The target is a PD(D/E)XK endonuclease domain-containing protein.

Target sequence: MVAISTVLGAAGEHYVMCQLLRRGLIAALAPVGVPNCDIVVTDDIGDRLCAVQVKTRLDKGSDGGWHMSKKHETIVAPRLFYAFLDFGKSLTDPPMCFLVPSATVADVLERAHAVWLSNPGKNGQQHKDSDFRRFLPNYDKVGVPIGCGAGWLEPYREQWNSLVEQVTA

Starting minibinder sequence: MPKKFESSDEVYEFAHNILSEAREVKENPKLSPEEKRRKYAALKRKGQYNLKGRGEQTAEFFVKVFKESAED

A model of the two together, with the target as the first chain:
């Protein structure tokens, strides 16, 4: 019995692999269980390497975001990127992917959670802390104004060329 | 009947509340390992059951975080 998140994650990894290979990069899946990396990407001479972690969702929620955890607030490297992938609501919807540097992701998660913790809960009670995190395309919609409102992810949409530049530069 | 969430913030708050309670169980020296396992199971079931209304992926991720932060 395979969890839906495992099959969906594999589909997302293959989508990202497809996009990278089509652009002439050498891309390979990391072994199962390797932390913080799903795909290793390099040029054809192997001189520069990047790592990509894929986070995949279906468009089945009101906040439009991806599940993350507290550990992602500290997983930062100059050549580590997240591919946030949304397969949409139906099988005929085109996939949508945002390529975001790990430093940006870590900063946004930390700032967003700090603001959320400081906000009063539904009945005015203090929010309780845990390792649960969400990476959102619109934090203003959930009352977490950190400068990451509607459309803030658009500069990262389908930016495969920025990864190509990192690997081939 | 599963809890009906009116907003994504209520879902986020609910998940944090369950996970925070599980951490308190983990760190309680007065509970035996068997008592902790029973309390973990109940909390995990409550979270999973109520989060299923937001989709299987949400419930599955909640269980993953639960295992990483509360269970040994």
């Amino acid at each position: 019995m395979v969890a839906i998140s495992t099959v969906l994650g594999a589909a997302g990894e293959h989508y990202v692999m497809c996009q990278l290979l089509r652009r002439g990069l050498i891309a390979a899946l990391a072994p199962v269980g390797v932390p913080n990396c799903d795909i290793v990407v390099t040029d054809d001479i192997g001189d520069r390497l990047c790592a990509v972690q894929v986070k995949t969702r279906l468009d089945k929620g009101s906040d439009g975001g991806w599940h993350m955890s507290k550990k992602h607030e500290t997983i930062v490297a100059p050549r580590l990127f997240y591919a946030f992938l949304d397969f949409g609501k139906s099988l005929t919807d085109p996939p949508m992917c945002f390529l975001v540097p790990s430093a940006t992701v870590a900063d946004v998660l930390e700032r967003a959670h700090a603001v959320w913790l400081s906000n009063p809960g539904k009945n005015g009670q203090q929010h309780k802390d845990s390792d649960f995190r969400r990476f959102l395309p619109n934090y203003d919609k959930v009352g977490v104004p950190i400068g990451c409102g509607a459309g803030w992810l658009e500069p990262y949409r389908e930016q495969w060329n920025s990864l190509v530049e990192q690997v081939t530069a | 009947m599963p809890k009906k969430f009116e907003s994504s913030d209520e879902v986020y708050e609910f998940a944090h509340n369950i996970l925070s309670e599980a951490r308190e169980v983990k760190e309680n020296p007065k509970l035996s390992p068997e008592e902790k396992r029973r309390k973990y199971a109940a909390l995990k079931r409550k979270g999973q059951y109520n989060l299923k209304g937001r989709g299987e992926q949400t419930a599955e991720f909640f269980v993953k975080v639960f295992k990483e932060s509360a269970e040994d």

All structures and binding effects here are computed predictions, not measurements.

## Design 1

Is Y12Q+E60W likely to make the binder stickier toward the target?

Result: No, likely far less sticky. In the starting binder, Y12 on helix 1 nestles against target W116, F132, R133 and R134 and hydrogen-bonds to H113. Binder E60 on helix 3 hydrogen-bonds to target I4 and S5. The variant has no reliable bound arrangement, so either replacement could be responsible. The start remains the working design.

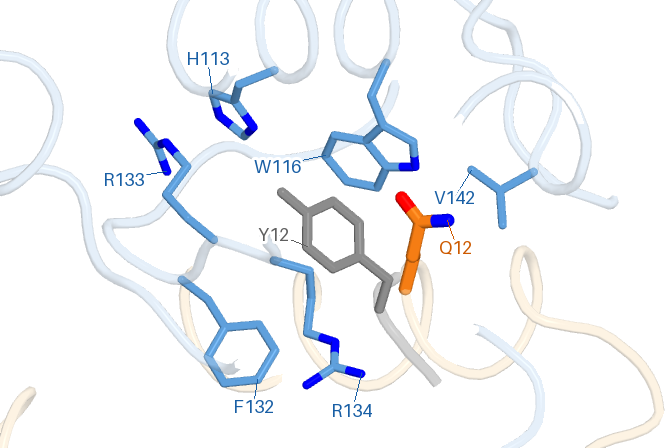
Y12Q overlaid on the earlier pose near target H113, W116 and F132, with the old side chain gray, the new one orange and target residues blue. Throughout, dashed lines are the polar contacts of just the one model drawn; the text follows the consensus of the predictions, so the two can differ.

## Design 2

Should H16N+G55S be considered a gain-of-binding variant?

Result: Yes, it gains a great deal of predicted binding and becomes the working design. On helix 1, the smaller N16 gives up histidine's contacts with target F132 but still touches W116 and hydrogen-bonds to S130. Binder D9 gains a salt bridge to target R134, perhaps because the helix seats better. Binder loop position 55 has no lasting target contact before or after, though it may contribute indirectly.

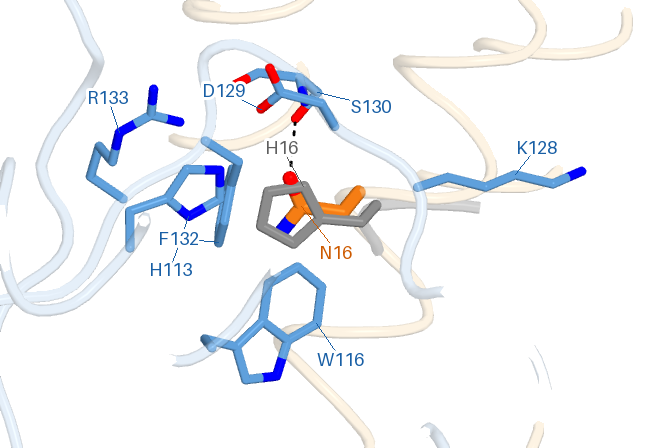
H16N beside target W116, S130 and F132.

## Design 3

What does N16E+Q57D do to the binder's affinity for the target?

Result: It sharply lowers predicted affinity. Binder N16 hydrogen-bonds to target S130, and Q57 on helix 3 to the backbone of target T56. Carboxylates cannot donate hydrogen bonds as these amides can, a possible explanation, but the variant's placement is too uncertain to tell.

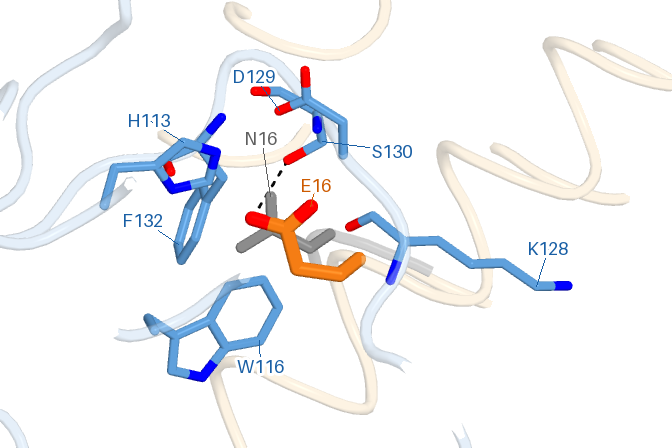
N16E near target W116, D129 and S130.

## Design 4

True or false: with E10D+R54I, the binder is no longer expected to bind as well as the working design.

Result: True, it is expected to bind far less well. Binder E10 on helix 1 forms a salt bridge with target K122, while R54 on helix 2 lies along the target's G61–D63 loop and hydrogen-bonds to its backbone. Aspartate preserves the charge, whereas isoleucine cannot make arginine's bond. R54I is thus the likelier cause, although no dependable complex is available to check.

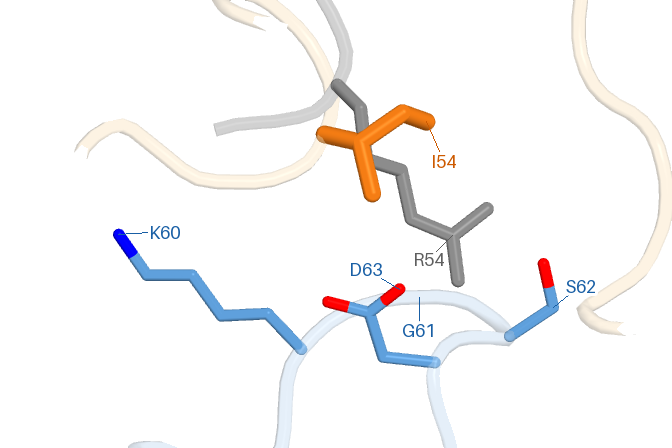
R54I overlaid on the earlier pose beside target G61, S62 and D63.

## Design 5

Verdict on N16E+Q57F?

Result: Predicted to be strongly detrimental. The binder again gives up the amides that bond to target S130 and T56, and finds no convincing position. Two different residues at 57 now fare poorly alongside E16, casting suspicion on the shared glutamate.

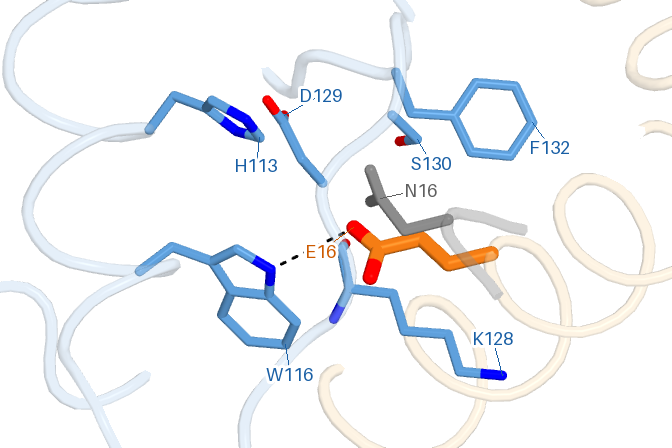
N16E with target K128, D129 and S130.

## Design 6

What verdict would you give Q57F+A70I for binding the target?

Result: Favourable; predicted binding goes up, and both helix 3 replacements enter the working design. Binder position 57 trades its hydrogen bond to target T56 for packing against S5 and L8, a patch that plausibly suits a nonpolar ring. Binder position 70 makes no persistent target contact either way, but its effect cannot be separated out. Since F57 is accepted here, N16E probably explains design 5.

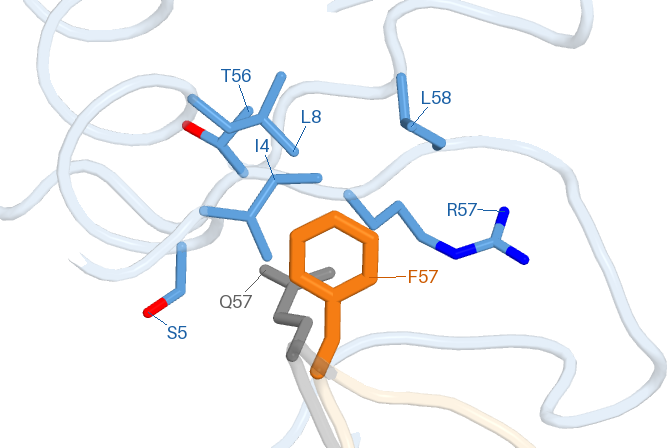
Q57F among target S5, L8 and T56.

## Design 7

Is D9Y+R23N likely to make the binder stickier toward the target?

Result: No, likely much less sticky. Helix 1 loses salt bridges at both ends: binder D9 to target R134, and binder R23 to target D131. The new Y9 rests against target W116, H127 and V142 but lacks aspartate's hydrogen bond to W116, while binder N23 has no stable partner. The added packing apparently cannot repay the lost polar interactions.

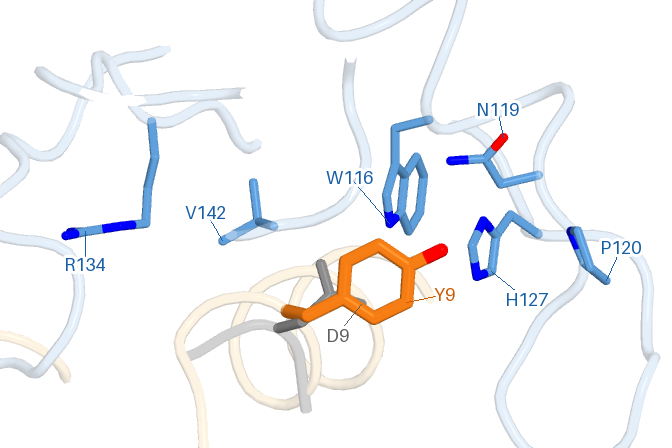
D9Y near target W116, H127, R134 and V142.

## Design 8

Should E10D+F57Y be considered a gain-of-binding variant?

Result: Yes, it gains predicted binding, and both replacements are carried forward. Binder D10 keeps the salt bridge to target K122 and now also packs against it. Binder Y57 reaches target I4 as well as S5 and L8, and binder E13 gains a hydrogen bond to target H127. Either replacement may drive the gain, and the tolerance of D10 further implicates R54I in design 4.

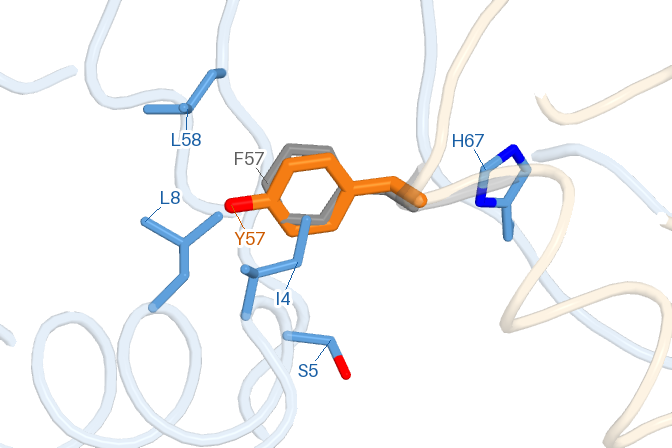
F57Y beside target I4, S5 and L8.

## Design 9

What does N16L+E60R do to the binder's affinity for the target?

Result: It greatly lowers computed affinity. Leucine's side chain cannot reproduce the hydrogen bonds from binder N16 to target S130, and arginine reverses the charge where binder E60 bonds to target S5. Either could matter, as the variant cannot be placed reliably.

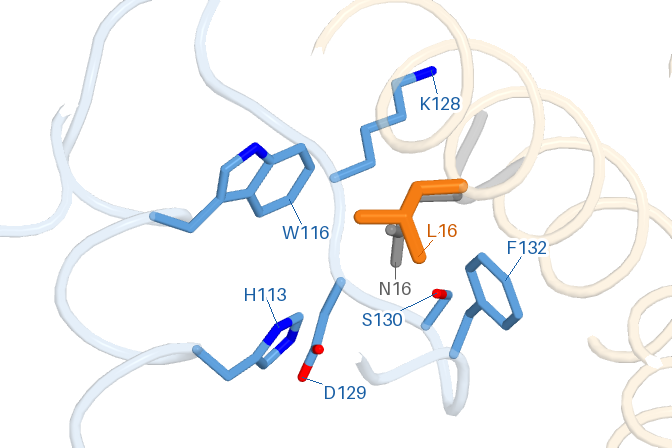
N16L near target W116, S130 and F132.

## Design 10

True or false: with N16E+E56V, the binder is predicted to bind less well than the working design.

Result: True, the predicted loss is large. No trustworthy complex emerges. Binder E56 on helix 3 only grazes target I4, whereas binder N16 bonds to target S130. Glutamate at 16 has now fared badly with three different partners, suggesting that its charge or length fits poorly beside this aspartate-containing target loop.

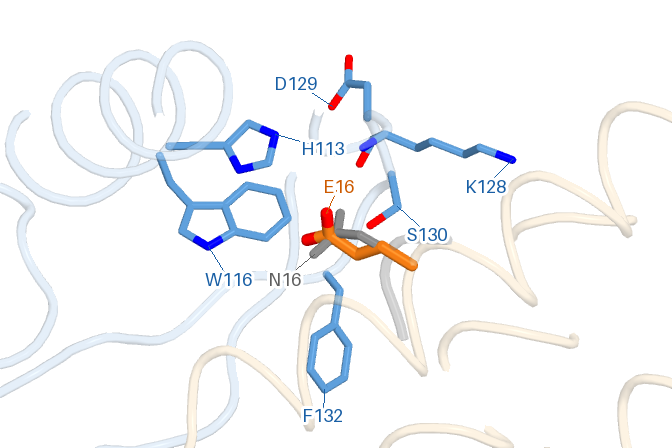
N16E alongside target W116, D129 and S130.

## Design 11

Verdict on L19Y+Y57L?

Result: Highly detrimental to modelled binding. On helix 1, the bulkier Y19 keeps leucine's contact with target F132 but loses S130, and nearby binder N16 loses its bond to the target S130 backbone. Binder L57 still covers target I4, S5 and L8 and adds L58. This hints at a disturbed helix 1, though losing the ring at 57 may also cost.

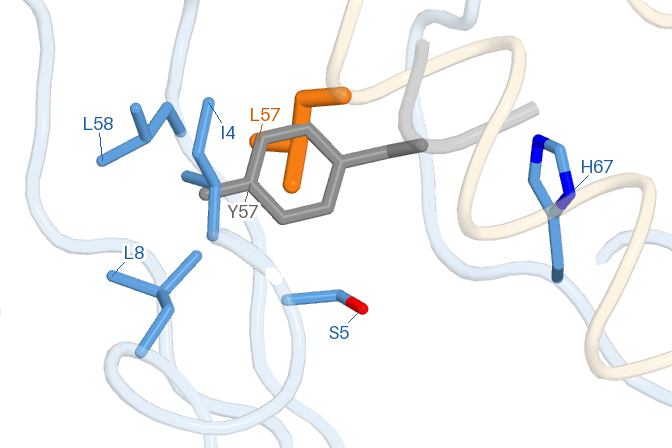
Y57L among target I4, S5, L8 and L58.

## Design 12

What verdict would you give Y12E+T58W for binding the target?

Result: Unfavourable; predicted binding goes down steeply. A charged side chain replaces the binder's Y12 ring among target H113, W116 and F132. On helix 3, bulky tryptophan replaces the small T58, which hydrogen-bonds to target H67. Both look disruptive, but the new contacts cannot be established.

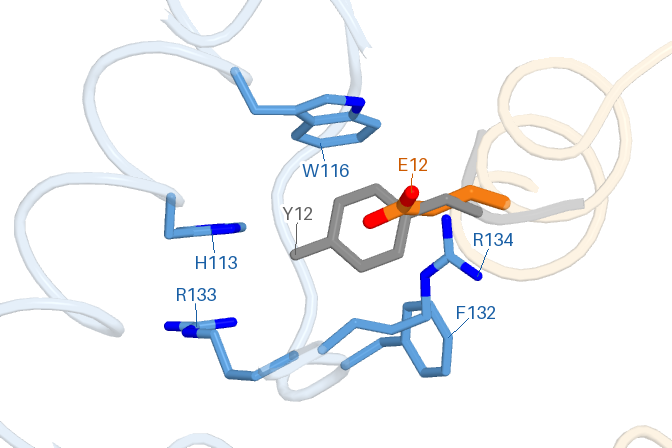
Y12E near target H113, W116, F132 and R134.

## Design 13

Is R23E+F61Y likely to make the binder stickier toward the target?

Result: No, likely about unchanged, so the working design stays. By now binder R23 only brushes target S130 and D131, which may be why reversing its charge is tolerated. On helix 3, Y61 retains phenylalanine's packing against target H67 and M68, though not F132.

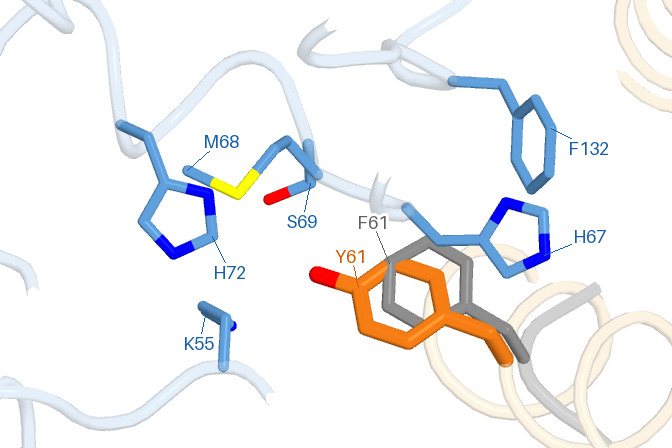
F61Y beside target H67, M68 and F132.

## Design 14

Should F62M+S69H be considered a gain-of-binding variant?

Result: No, it loses much of its predicted binding. On helix 3, binder H69 keeps serine's contact with target D131 and adds target S69, K70 and K71, while binder M62 loses phenylalanine's faint touch on target F132. Meanwhile, binder Y12 loses target H113, and binder N16 its bond to the target S130 backbone. The new helix 3 contacts may come at the expense of helix 1.

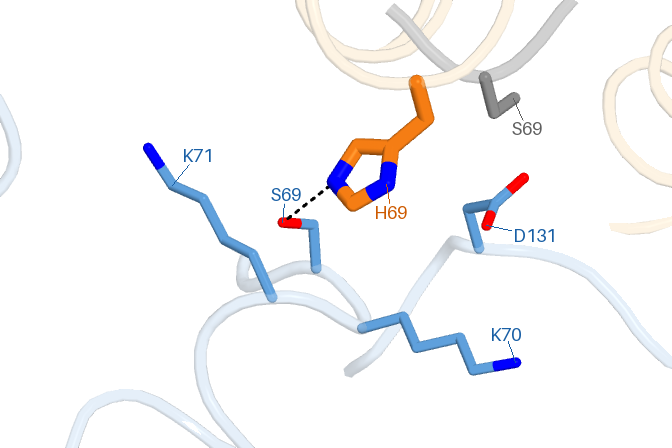
Binder S69H beside target S69, K70, K71 and D131.

## Design 15

What does Y57V+V65Y do to the binder's affinity for the target?

Result: It lowers expected affinity by a wide margin. Binder position 57 leaves target I4, S5 and L8 for F132. Binder position 65, also on helix 3, keeps target F132 but exchanges D131 for H67 and a hydrogen bond to the M68 backbone. Binder Y12 also stops packing against target H113. Shrinking one side chain while enlarging the other appears to shift the binder's seating.

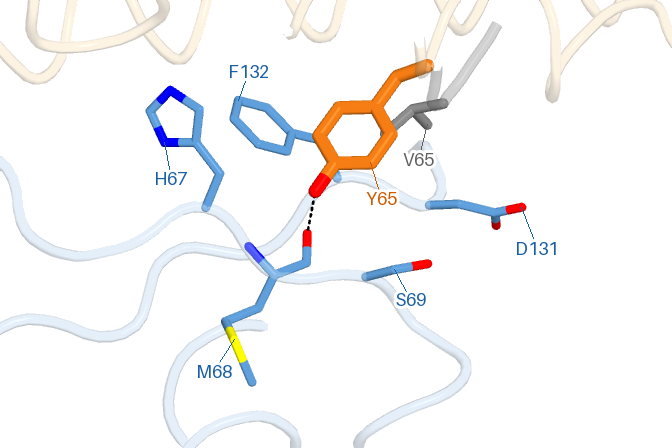
V65Y near target H67, M68, D131 and F132.

## Which design comes out best?

Design 8 does, with far better predicted binding than the start. It carries E10D+H16N+G55S+Q57Y+A70I.

Final sequence: MPKKFESSDDVYEFANNILSEAREVKENPKLSPEEKRRKYAALKRKGQYNLKGRSEYTAEFFVKVFKESIED

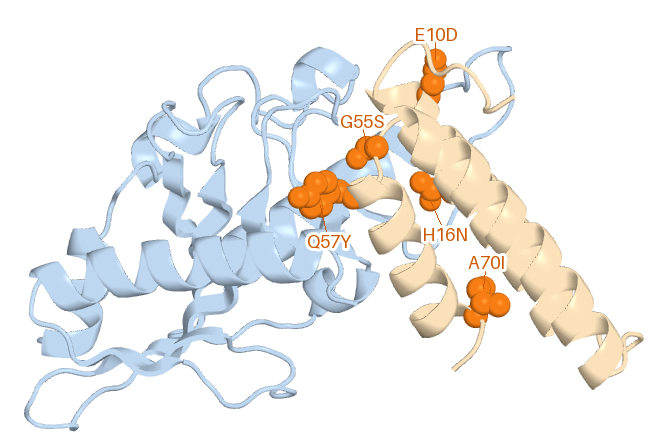
The final complex, with the target pale blue, the binder pale orange and side chains that differ from the start as orange spheres.

## What does this target want from a binder?

On helix 1, the predictions favor an aromatic Y12 against target H113, W116 and F132, and a compact, neutral hydrogen-bonding N16 at target S130, with binder L19 packed nearby. Acidic binder residues D9 and D10 pair with target R134 and K122. On helix 2, R54 bonds to the backbone of target G61 and S62.

On helix 3, they favor an aromatic residue at 57, with tyrosine covering target I4, S5 and L8. Binder T58 and E60 supply hydrogen bonds to target H67 and S5, binder position 61 accepts phenylalanine or tyrosine, and the binder's small V65 and S69 fit against target D131.

They disfavor glutamate at binder position 16 most consistently. Designs that remove Y12, D9 or R54, or add bulk at 19, 58, 60, 65 or 69, also fare poorly, though paired replacements leave individual blame uncertain. Extra contacts in one spot do not appear to pay when helix 1 loses its established ones.